Interviewer: What is the target, and where is its site?

Designer: It is osmotically-inducible protein Y from Planctomycetota, possibly a single domain of it. An antibody Fv is modelled against one face of a helix and the neighbouring loops. All structures and binding effects here are predictions, so experiments might show something different.

Interviewer: The target sequence is: MQEMTAIASNVHQALSTSPHFPGRHVEVEDSEGRVVLKGRVGSYFHKQMAQETVRRLDGVHEVENQLEVDWR

The starting design is: VH: QVQLEQSGAEVKKPGSSVKVSCKASGPDFNDPFASWVRQAPGQGLEWMGRIDPEDGETNYAQKFQGRVTFTADKSTATSYMELRSLKSEDTAVYYCARNYYTEEDPLSTVWGLGTTVTVSS VL: DIVMTQSPLSLPVIPGEPASISCRSSQSLLFAGVFQFLDWYLQKPGQSPQLLIYLASNRASGVPDRFSGSGSGTDFTLTISRVEAEDVGVYYCLQDVQASPYTFGGGTKLEIK

A model of the two together, with the target as the first chain:
Amino acid sequence: MQEMTAIASNVHQALSTSPHFPGRHVEVEDSEGRVVLKGRVGSYFHKQMAQETVRRLDGVHEVENQLEVDWR
Amino acid sequence: QVQLEQSGAEVKKPGSSVKVSCKASGPDFNDPFASWVRQAPGQGLEWMGRIDPEDGETNYAQKFQGRVTFTADKSTATSYMELRSLKSEDTAVYYCARNYYTEEDPLSTVWGLGTTVTVSS
Amino acid sequence: DIVMTQSPLSLPVIPGEPASISCRSSQSLLFAGVFQFLDWYLQKPGQSPQLLIYLASNRASGVPDRFSGSGSGTDFTLTISRVEAEDVGVYYCLQDVQASPYTFGGGTKLEIK
Repeated sequence: MQEMTAIASNVHQALSTSPHFPGRHVEVEDSEGRVVLKGRVGSYFHKQMAQETVRRLDGVHEVENQLEVDWR
Repeated sequence: QVQLEQSGAEVKKPGSSVKVSCKASGPDFNDPFASWVRQAPGQGLEWMGRIDPEDGETNYAQKFQGRVTFTADKSTATSYMELRSLKSEDTAVYYCARNYYTEEDPLSTVWGLGTTVTVSS
Repeated sequence: DIVMTQSPLSLPVIPGEPASISCRSSQSLLFAGVFQFLDWYLQKPGQSPQLLIYLASNRASGVPDRFSGSGSGTDFTLTISRVEAEDVGVYYCLQDVQASPYTFGGGTKLEIK
């Protein structure tokens, strides 16, 4: 179980304030500003929104978007 | 095809409560929120709030805070809107709405047909 | 609350002519630097609202290409390049950038002359 960094905490907060994104389904890993997003989302729109939201946060230099789109 | 089926029309007295149901049928929705919107006769659309059926988290418009409760039952794919302490000004058509996404369409919206609630003394 | 102001309130149009509806918000609807959370709905007489445009400029499935949306920040426009009789109804803009609350514009009634 990995301890949450300040960047990862900021990412979770930014996603949870999104009007269309329930951040509870996203796992965030941070390594010195390289952020990895994991989990399942319901559409390409949600996957793109998560990436764009995170990319603009202070201290984030790279986003690896591993979110899986579940079309079911 | 995706549909939202709402409960039937209601006639209520001032001071009472109404509970409107909204049952989803068809393919699963992949947007987390179910929204409630009302429209008084001859008036525009008014957003009341939303609920996430997965965990029951709600957002209510401040105007309704304290008088409205949204709930959801995942096992029956049904969400509910209860409005208490009814006044004549609450006479309106009440809609439920949800978004869904398909491979062909990056965003679609489904609305119920509406439930007419009439509050009269 | 974000105030959504539509104009005109009533829009009589001759079939075949263009129509334009304005929506102005009291605050920017830009989210994350890229998303304009402004939607357009049409409510035809006796029907539930139906989505026309999402994220300011994207047509929803099944919406004819004579409908287009434009604008950013606080100023948005819905354009119908050539109005048809089936387009009558009330048009609403909606901001869904903030759920405290989401807010609709007051509506624009499109009528055929």

Numbering runs sequentially along each chain, and VH or VL marks the binder's residues. Each mutant is built on the incumbent, the best design so far. Does D to G at position 55 with P to Y at position 106, both in VH, bind more tightly than the start?

Designer: Yes, more tightly in the prediction, and it becomes the incumbent. VH D55 gives up a salt bridge to target R24, while VH position 106 has no stable contact before or after. The contacts don't explain the gain.

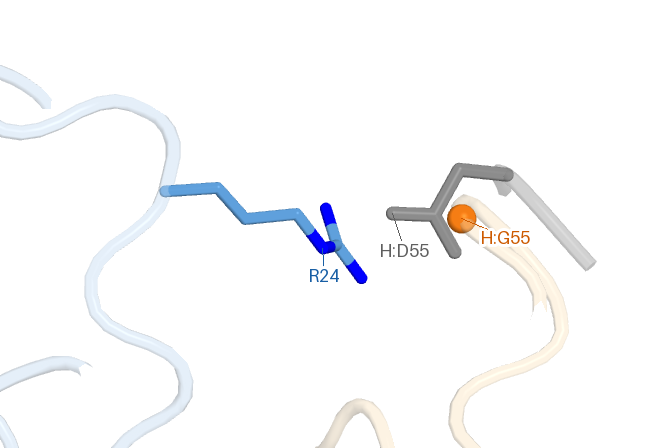
D to G at VH position 55 beside target R24, with the old side chain gray, the new orange and the target blue. Only one of the repeated predictions is pictured each time, with dashes for its possible hydrogen bonds; the description keeps to bonds found in a majority of the models.

Interviewer: Is binding preserved with F to W at VH position 33 and Y to L at VL position 102?

Designer: No, predicted binding is reduced. VH F33 rested against target H20 and P22, and VL Y102 hydrogen-bonded to the target's P19 backbone. Tryptophan may be too bulky and leucine lacks the hydroxyl, but the mutant has no reliable pose to check.

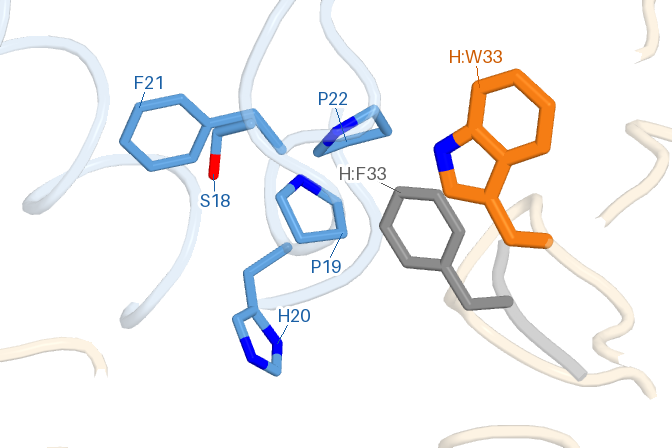
F to W at VH position 33, near target H20 and P22.

Interviewer: Consider D to Y at VH position 31 and F to L at VL position 37. Worth it?

Designer: Probably not; binding is predicted to fall sharply. VH D31 hydrogen-bonded to target H46, and VL F37 lay against target H20, F45 and M49. The new pose is uncertain, but losing either the acid or the broad ring could be costly.

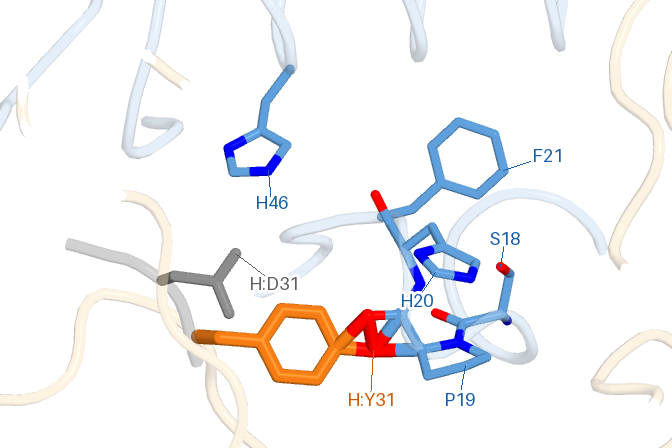
D to Y at VH position 31, near target H20 and H46.

Interviewer: Would D to N at VH position 52 with Y to W at VL position 102 make a stronger or weaker candidate?

Designer: Weaker, the prediction suggests. Neutral asparagine loses the salt bridge to target R24, and tryptophan loses the hydrogen bond to the target's P19 backbone. Target H20 also trades packing with VL D96 for contacts with VL F31 and V97, which apparently don't compensate.

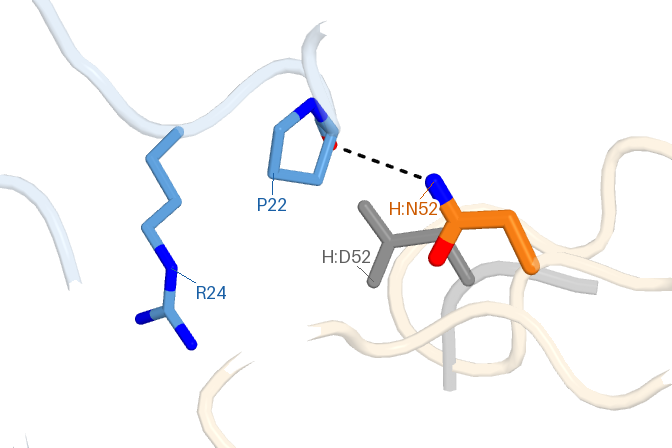
D to N at VH position 52, near target P22 and R24.

Interviewer: Briefly, what is the expected effect of R to W at position 50 and D to V at position 105, both in VH?

Designer: They are expected to diminish binding greatly. VH R50 and D105 hydrogen-bonded to the target backbone at P19 and Y44, respectively. Hydrophobic replacements probably suit these polar roles poorly, though no dependable pose emerges.

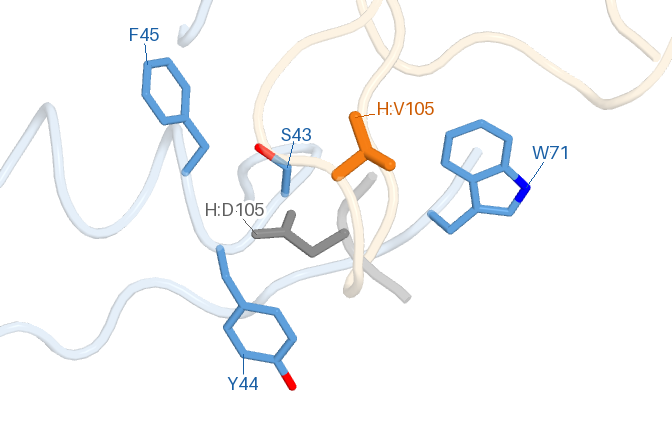
D to V at VH position 105, near target Y44 and W71.

Interviewer: In VH, take D to V at position 31 and R to L at position 50; in VL, V to Y at position 34 and F to D at position 35. Does that bind more tightly?

Designer: No, far less tightly as modelled, with no settled pose. The VH edits remove the groups that bonded to target H46 and P19. VL V34 touched target E52, and VL F35 covered target F45, Q48, M49 and E52. Aspartate plausibly clashes with that greasy patch and its acid, but no edit is isolated.

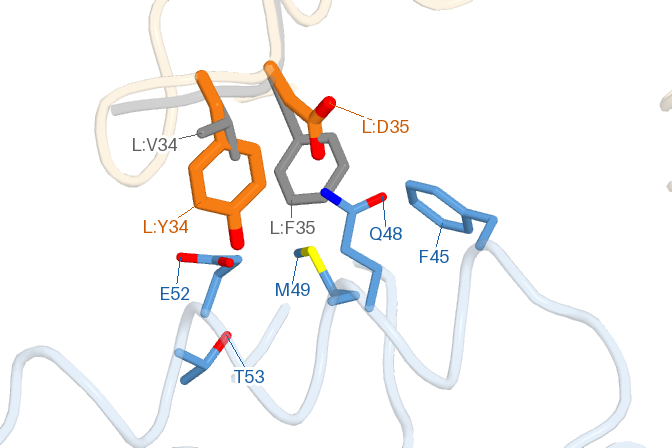
V to Y at VL position 34 and F to D at VL position 35, overlaid on the earlier pose near target F45, M49 and E52.

Interviewer: Does binding survive V to E at position 34 and Y to L at position 102, both in VL?

Designer: It is predicted to be much reduced. VL V34 sat against target E52, so glutamate may bring charge repulsion, and leucine cannot keep the tyrosine's bond to target P19. Without a trustworthy pose, this remains inference.

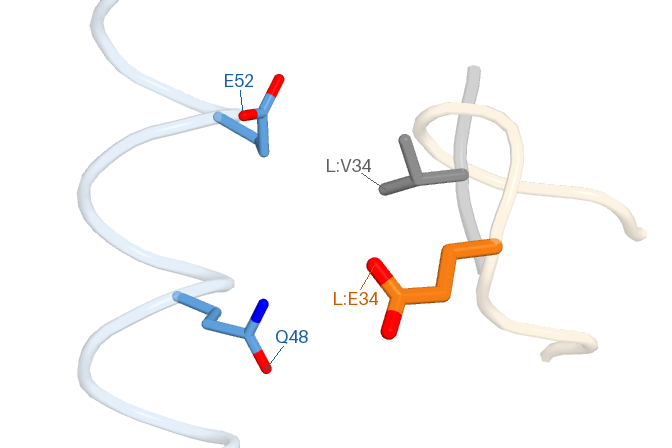
V to E at VL position 34, near target Q48 and E52.

Interviewer: Are A to Y at position 32 and D to Y at position 96, both in VL, worth making?

Designer: Probably not; a drop in binding is predicted. VL A32 sat against target E52, and VL D96 against target H20. Large rings may crowd these spots, although the mutant can't be placed with confidence.

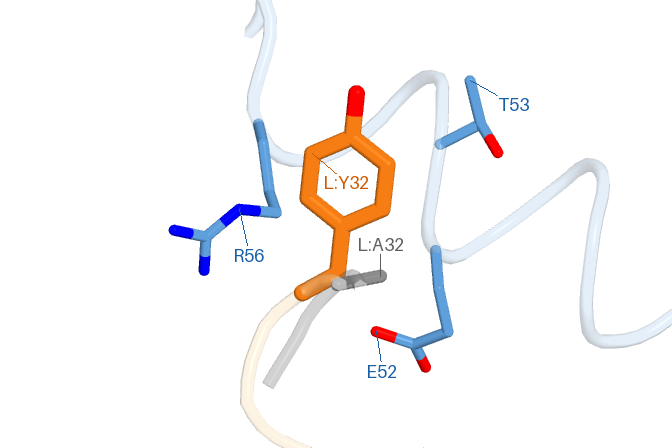
A to Y at VL position 32, overlaid on the earlier pose near target E52, T53 and R56.

Interviewer: Take F to N at position 33, R to M at position 50 and D to Y at position 105 in VH, plus F to I at VL position 37. Stronger or weaker?

Designer: Much weaker, by prediction. The phenylalanines that flanked target H20 go, along with the side chains that bonded to the target's P19 and Y44 backbone. The pose is unresolved, and the blame can't be divided.

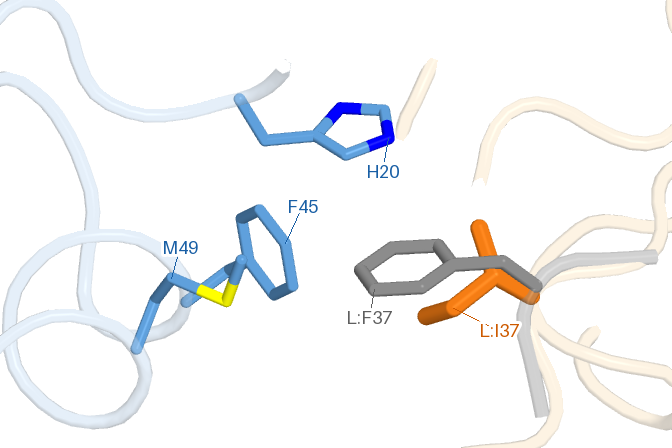
F to I at VL position 37, overlaid on the earlier pose near target H20, F45 and M49.

Interviewer: What should I expect from R to E at VH position 50 and F to S at VL position 37?

Designer: Expect greatly diminished binding, with no reliable pose. Glutamate cannot donate arginine's hydrogen bond to the target's P19 backbone, and serine is probably too small and polar to cover target F45 and M49.

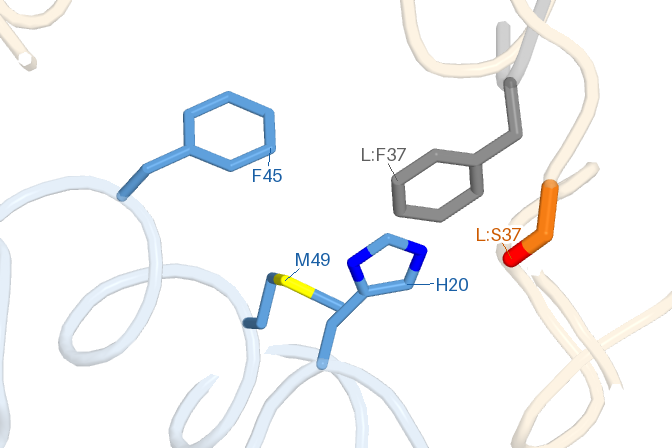
F to S at VL position 37, near target H20, F45 and M49.

Interviewer: Does D to E at VH position 105 with A to G at VL position 32 bind more tightly than the incumbent?

Designer: No, less tightly in the model, and its placement is uncertain. The longer acid may misalign the bond to target Y44, while glycine removes the methyl that met target E52 and may loosen the loop.

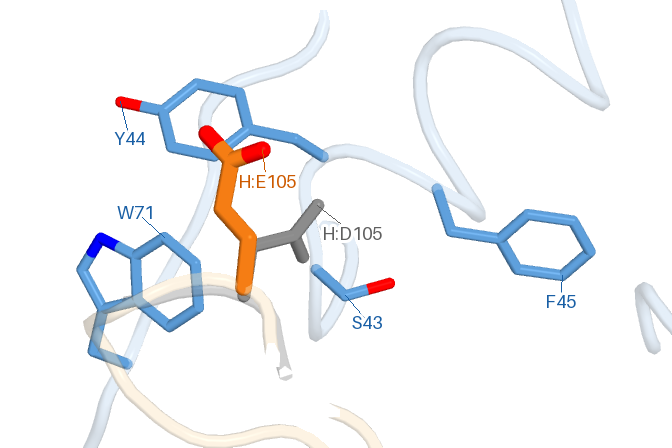
D to E at VH position 105, overlaid on the earlier pose near target Y44 and W71.

Interviewer: Is binding preserved with R to T at VH position 50 and D to E at VL position 96?

Designer: No, computed binding is reduced. VL E96 keeps the packing and backbone hydrogen bond with target H20. However, the shorter VH T50 loses target P19, and VL A32 leaves target E52, which may explain the decline.

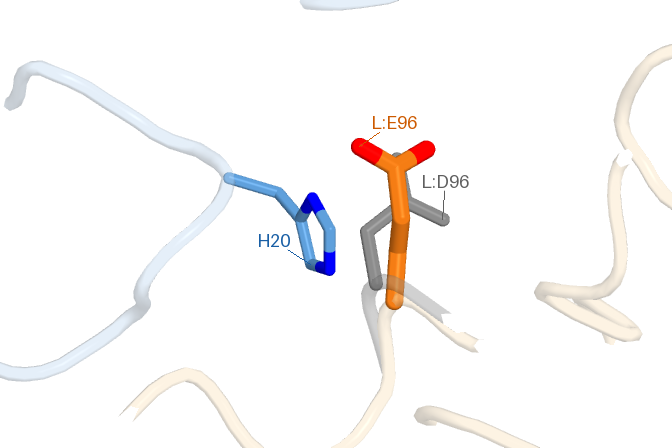
D to E at VL position 96, beside target H20.

Interviewer: How about D to T at VH position 28 and F to Y at VL position 31? Worth it?

Designer: Probably, yes. A gain in binding is predicted, making this the incumbent. VL F31 touched target M49; tyrosine keeps that, reaches target S18 and P19, and hydrogen-bonds to target T53. VH T28 only grazes target R72, where aspartate had no lasting contact. The added hydroxyl is a plausible cause, but the edits aren't separated.

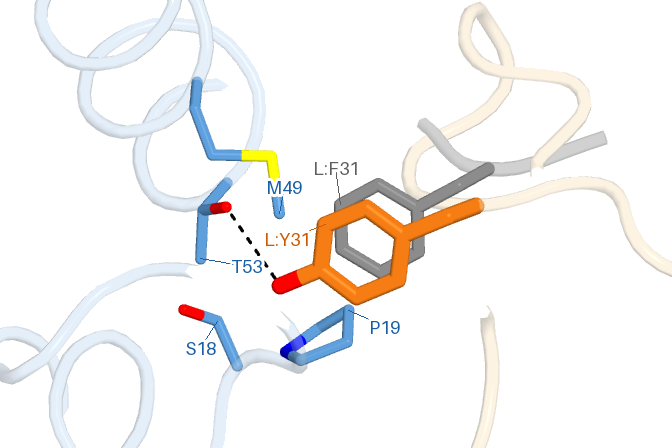
F to Y at VL position 31, near target S18, P19, M49 and T53.

Interviewer: Is F to W at VH position 33 with D to I at VL position 96 a stronger or weaker candidate?

Designer: Far weaker, as predicted. VH W33 loses phenylalanine's hold on target H20 and merely brushes target P19. VL I96 still touches target H20 but loses the backbone hydrogen bond. VL Y31 also leaves target P19 and M49, and VH D31 loses packing against target H46. New contacts, including VL Y31 with the target's A14 backbone, suggest a shifted fit.

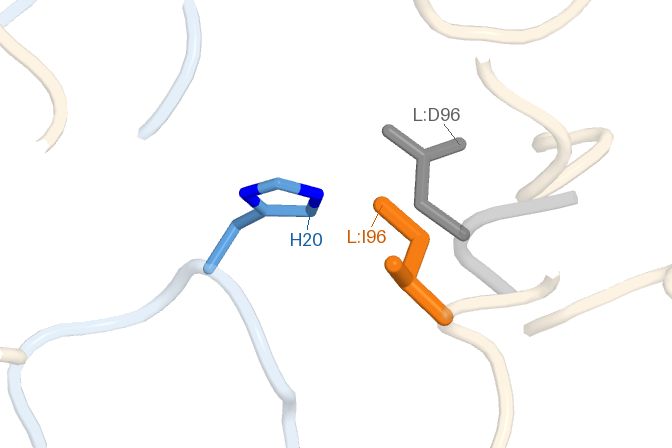
D to I at VL position 96, beside target H20.

Interviewer: What is the expected effect of G to D at VH position 55, again with D to I at VL position 96?

Designer: They are expected to diminish binding. Yet VH D55 regains its salt bridge to target R24, VL I96 keeps both packing and backbone bonding with target H20, and packing on target P19 increases. The contacts leave this loss unexplained.

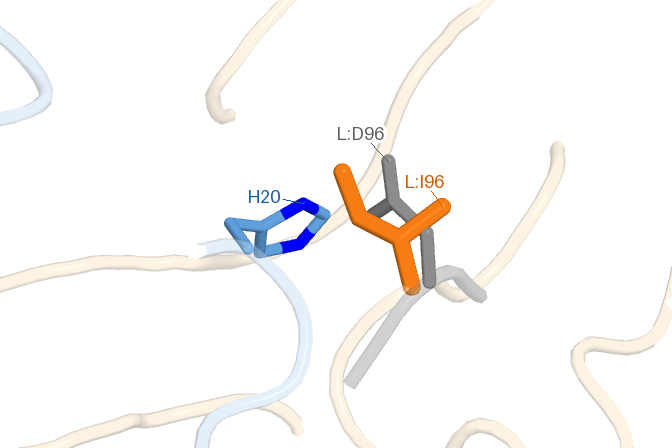
D to I at VL position 96, with target H20.

Interviewer: In VH, take P to V at position 32, Y to I at position 106 and S to I at position 108, plus A to V at VL position 99. Does that bind more tightly?

Designer: Yes, more tightly by prediction, so it becomes the incumbent. None of the new side chains steadily touches the target, and VH P32's contact with target P22 disappears. VH F29 now meets target W71 and R72, VH N30 switches its hydrogen bond from the target's G42 backbone to that of D70, and VH Y101 leaves target H46. The edits may act indirectly, by reshaping loops.

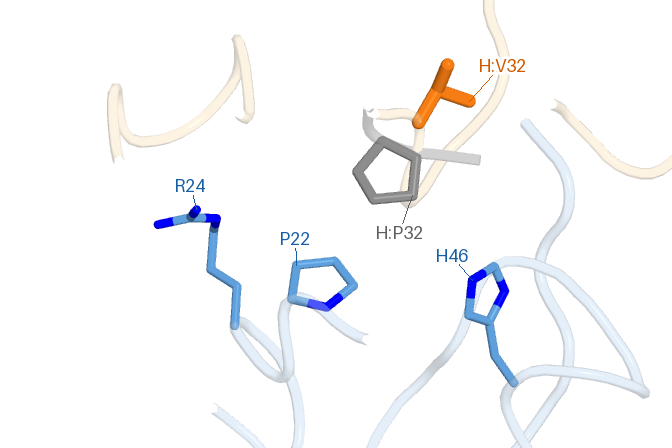
P to V at VH position 32, near target P22, R24 and H46.

Interviewer: Which design is best overall?

Designer: That mutant, predicted to bind far better than the start, with moderate confidence in its interface. It carries VH T28, V32, G55, I106 and I108, plus VL Y31 and V99.

Its sequence is: VH: QVQLEQSGAEVKKPGSSVKVSCKASGPTFNDVFASWVRQAPGQGLEWMGRIDPEGGETNYAQKFQGRVTFTADKSTATSYMELRSLKSEDTAVYYCARNYYTEEDILITVWGLGTTVTVSS VL: DIVMTQSPLSLPVIPGEPASISCRSSQSLLYAGVFQFLDWYLQKPGQSPQLLIYLASNRASGVPDRFSGSGSGTDFTLTISRVEAEDVGVYYCLQDVQVSPYTFGGGTKLEIK

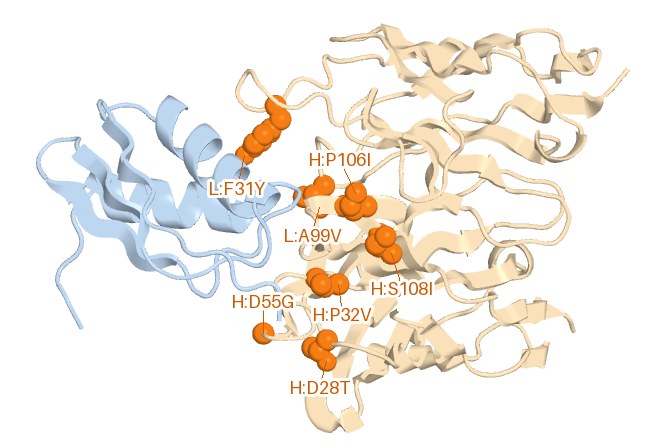
The final complex, with the target pale blue, the binder pale orange and side chains that differ from the start as orange spheres.

Interviewer: What does this target want from a binder?

Designer: The predictions favor aromatic rings at VL positions 31, 35 and 37 over the target helix around F45 and M49, with VL Y31 bonding to target T53. The target's loop from P19 to P22 suits VH F33, VL D96 and the hydrogen-bond donors VH R50 and VL Y102. Acids at VH positions 52, 54 and 57 pair with target R24. Short acids at VH positions 31 and 105 meet target H46 and Y44, while VH positions 28 to 30 engage the target's tail.

They disfavor acids facing target E52, removing those rings or donors, and extra bulk beside target H20. Because the edits always came in combination, each single-position preference remains an inference.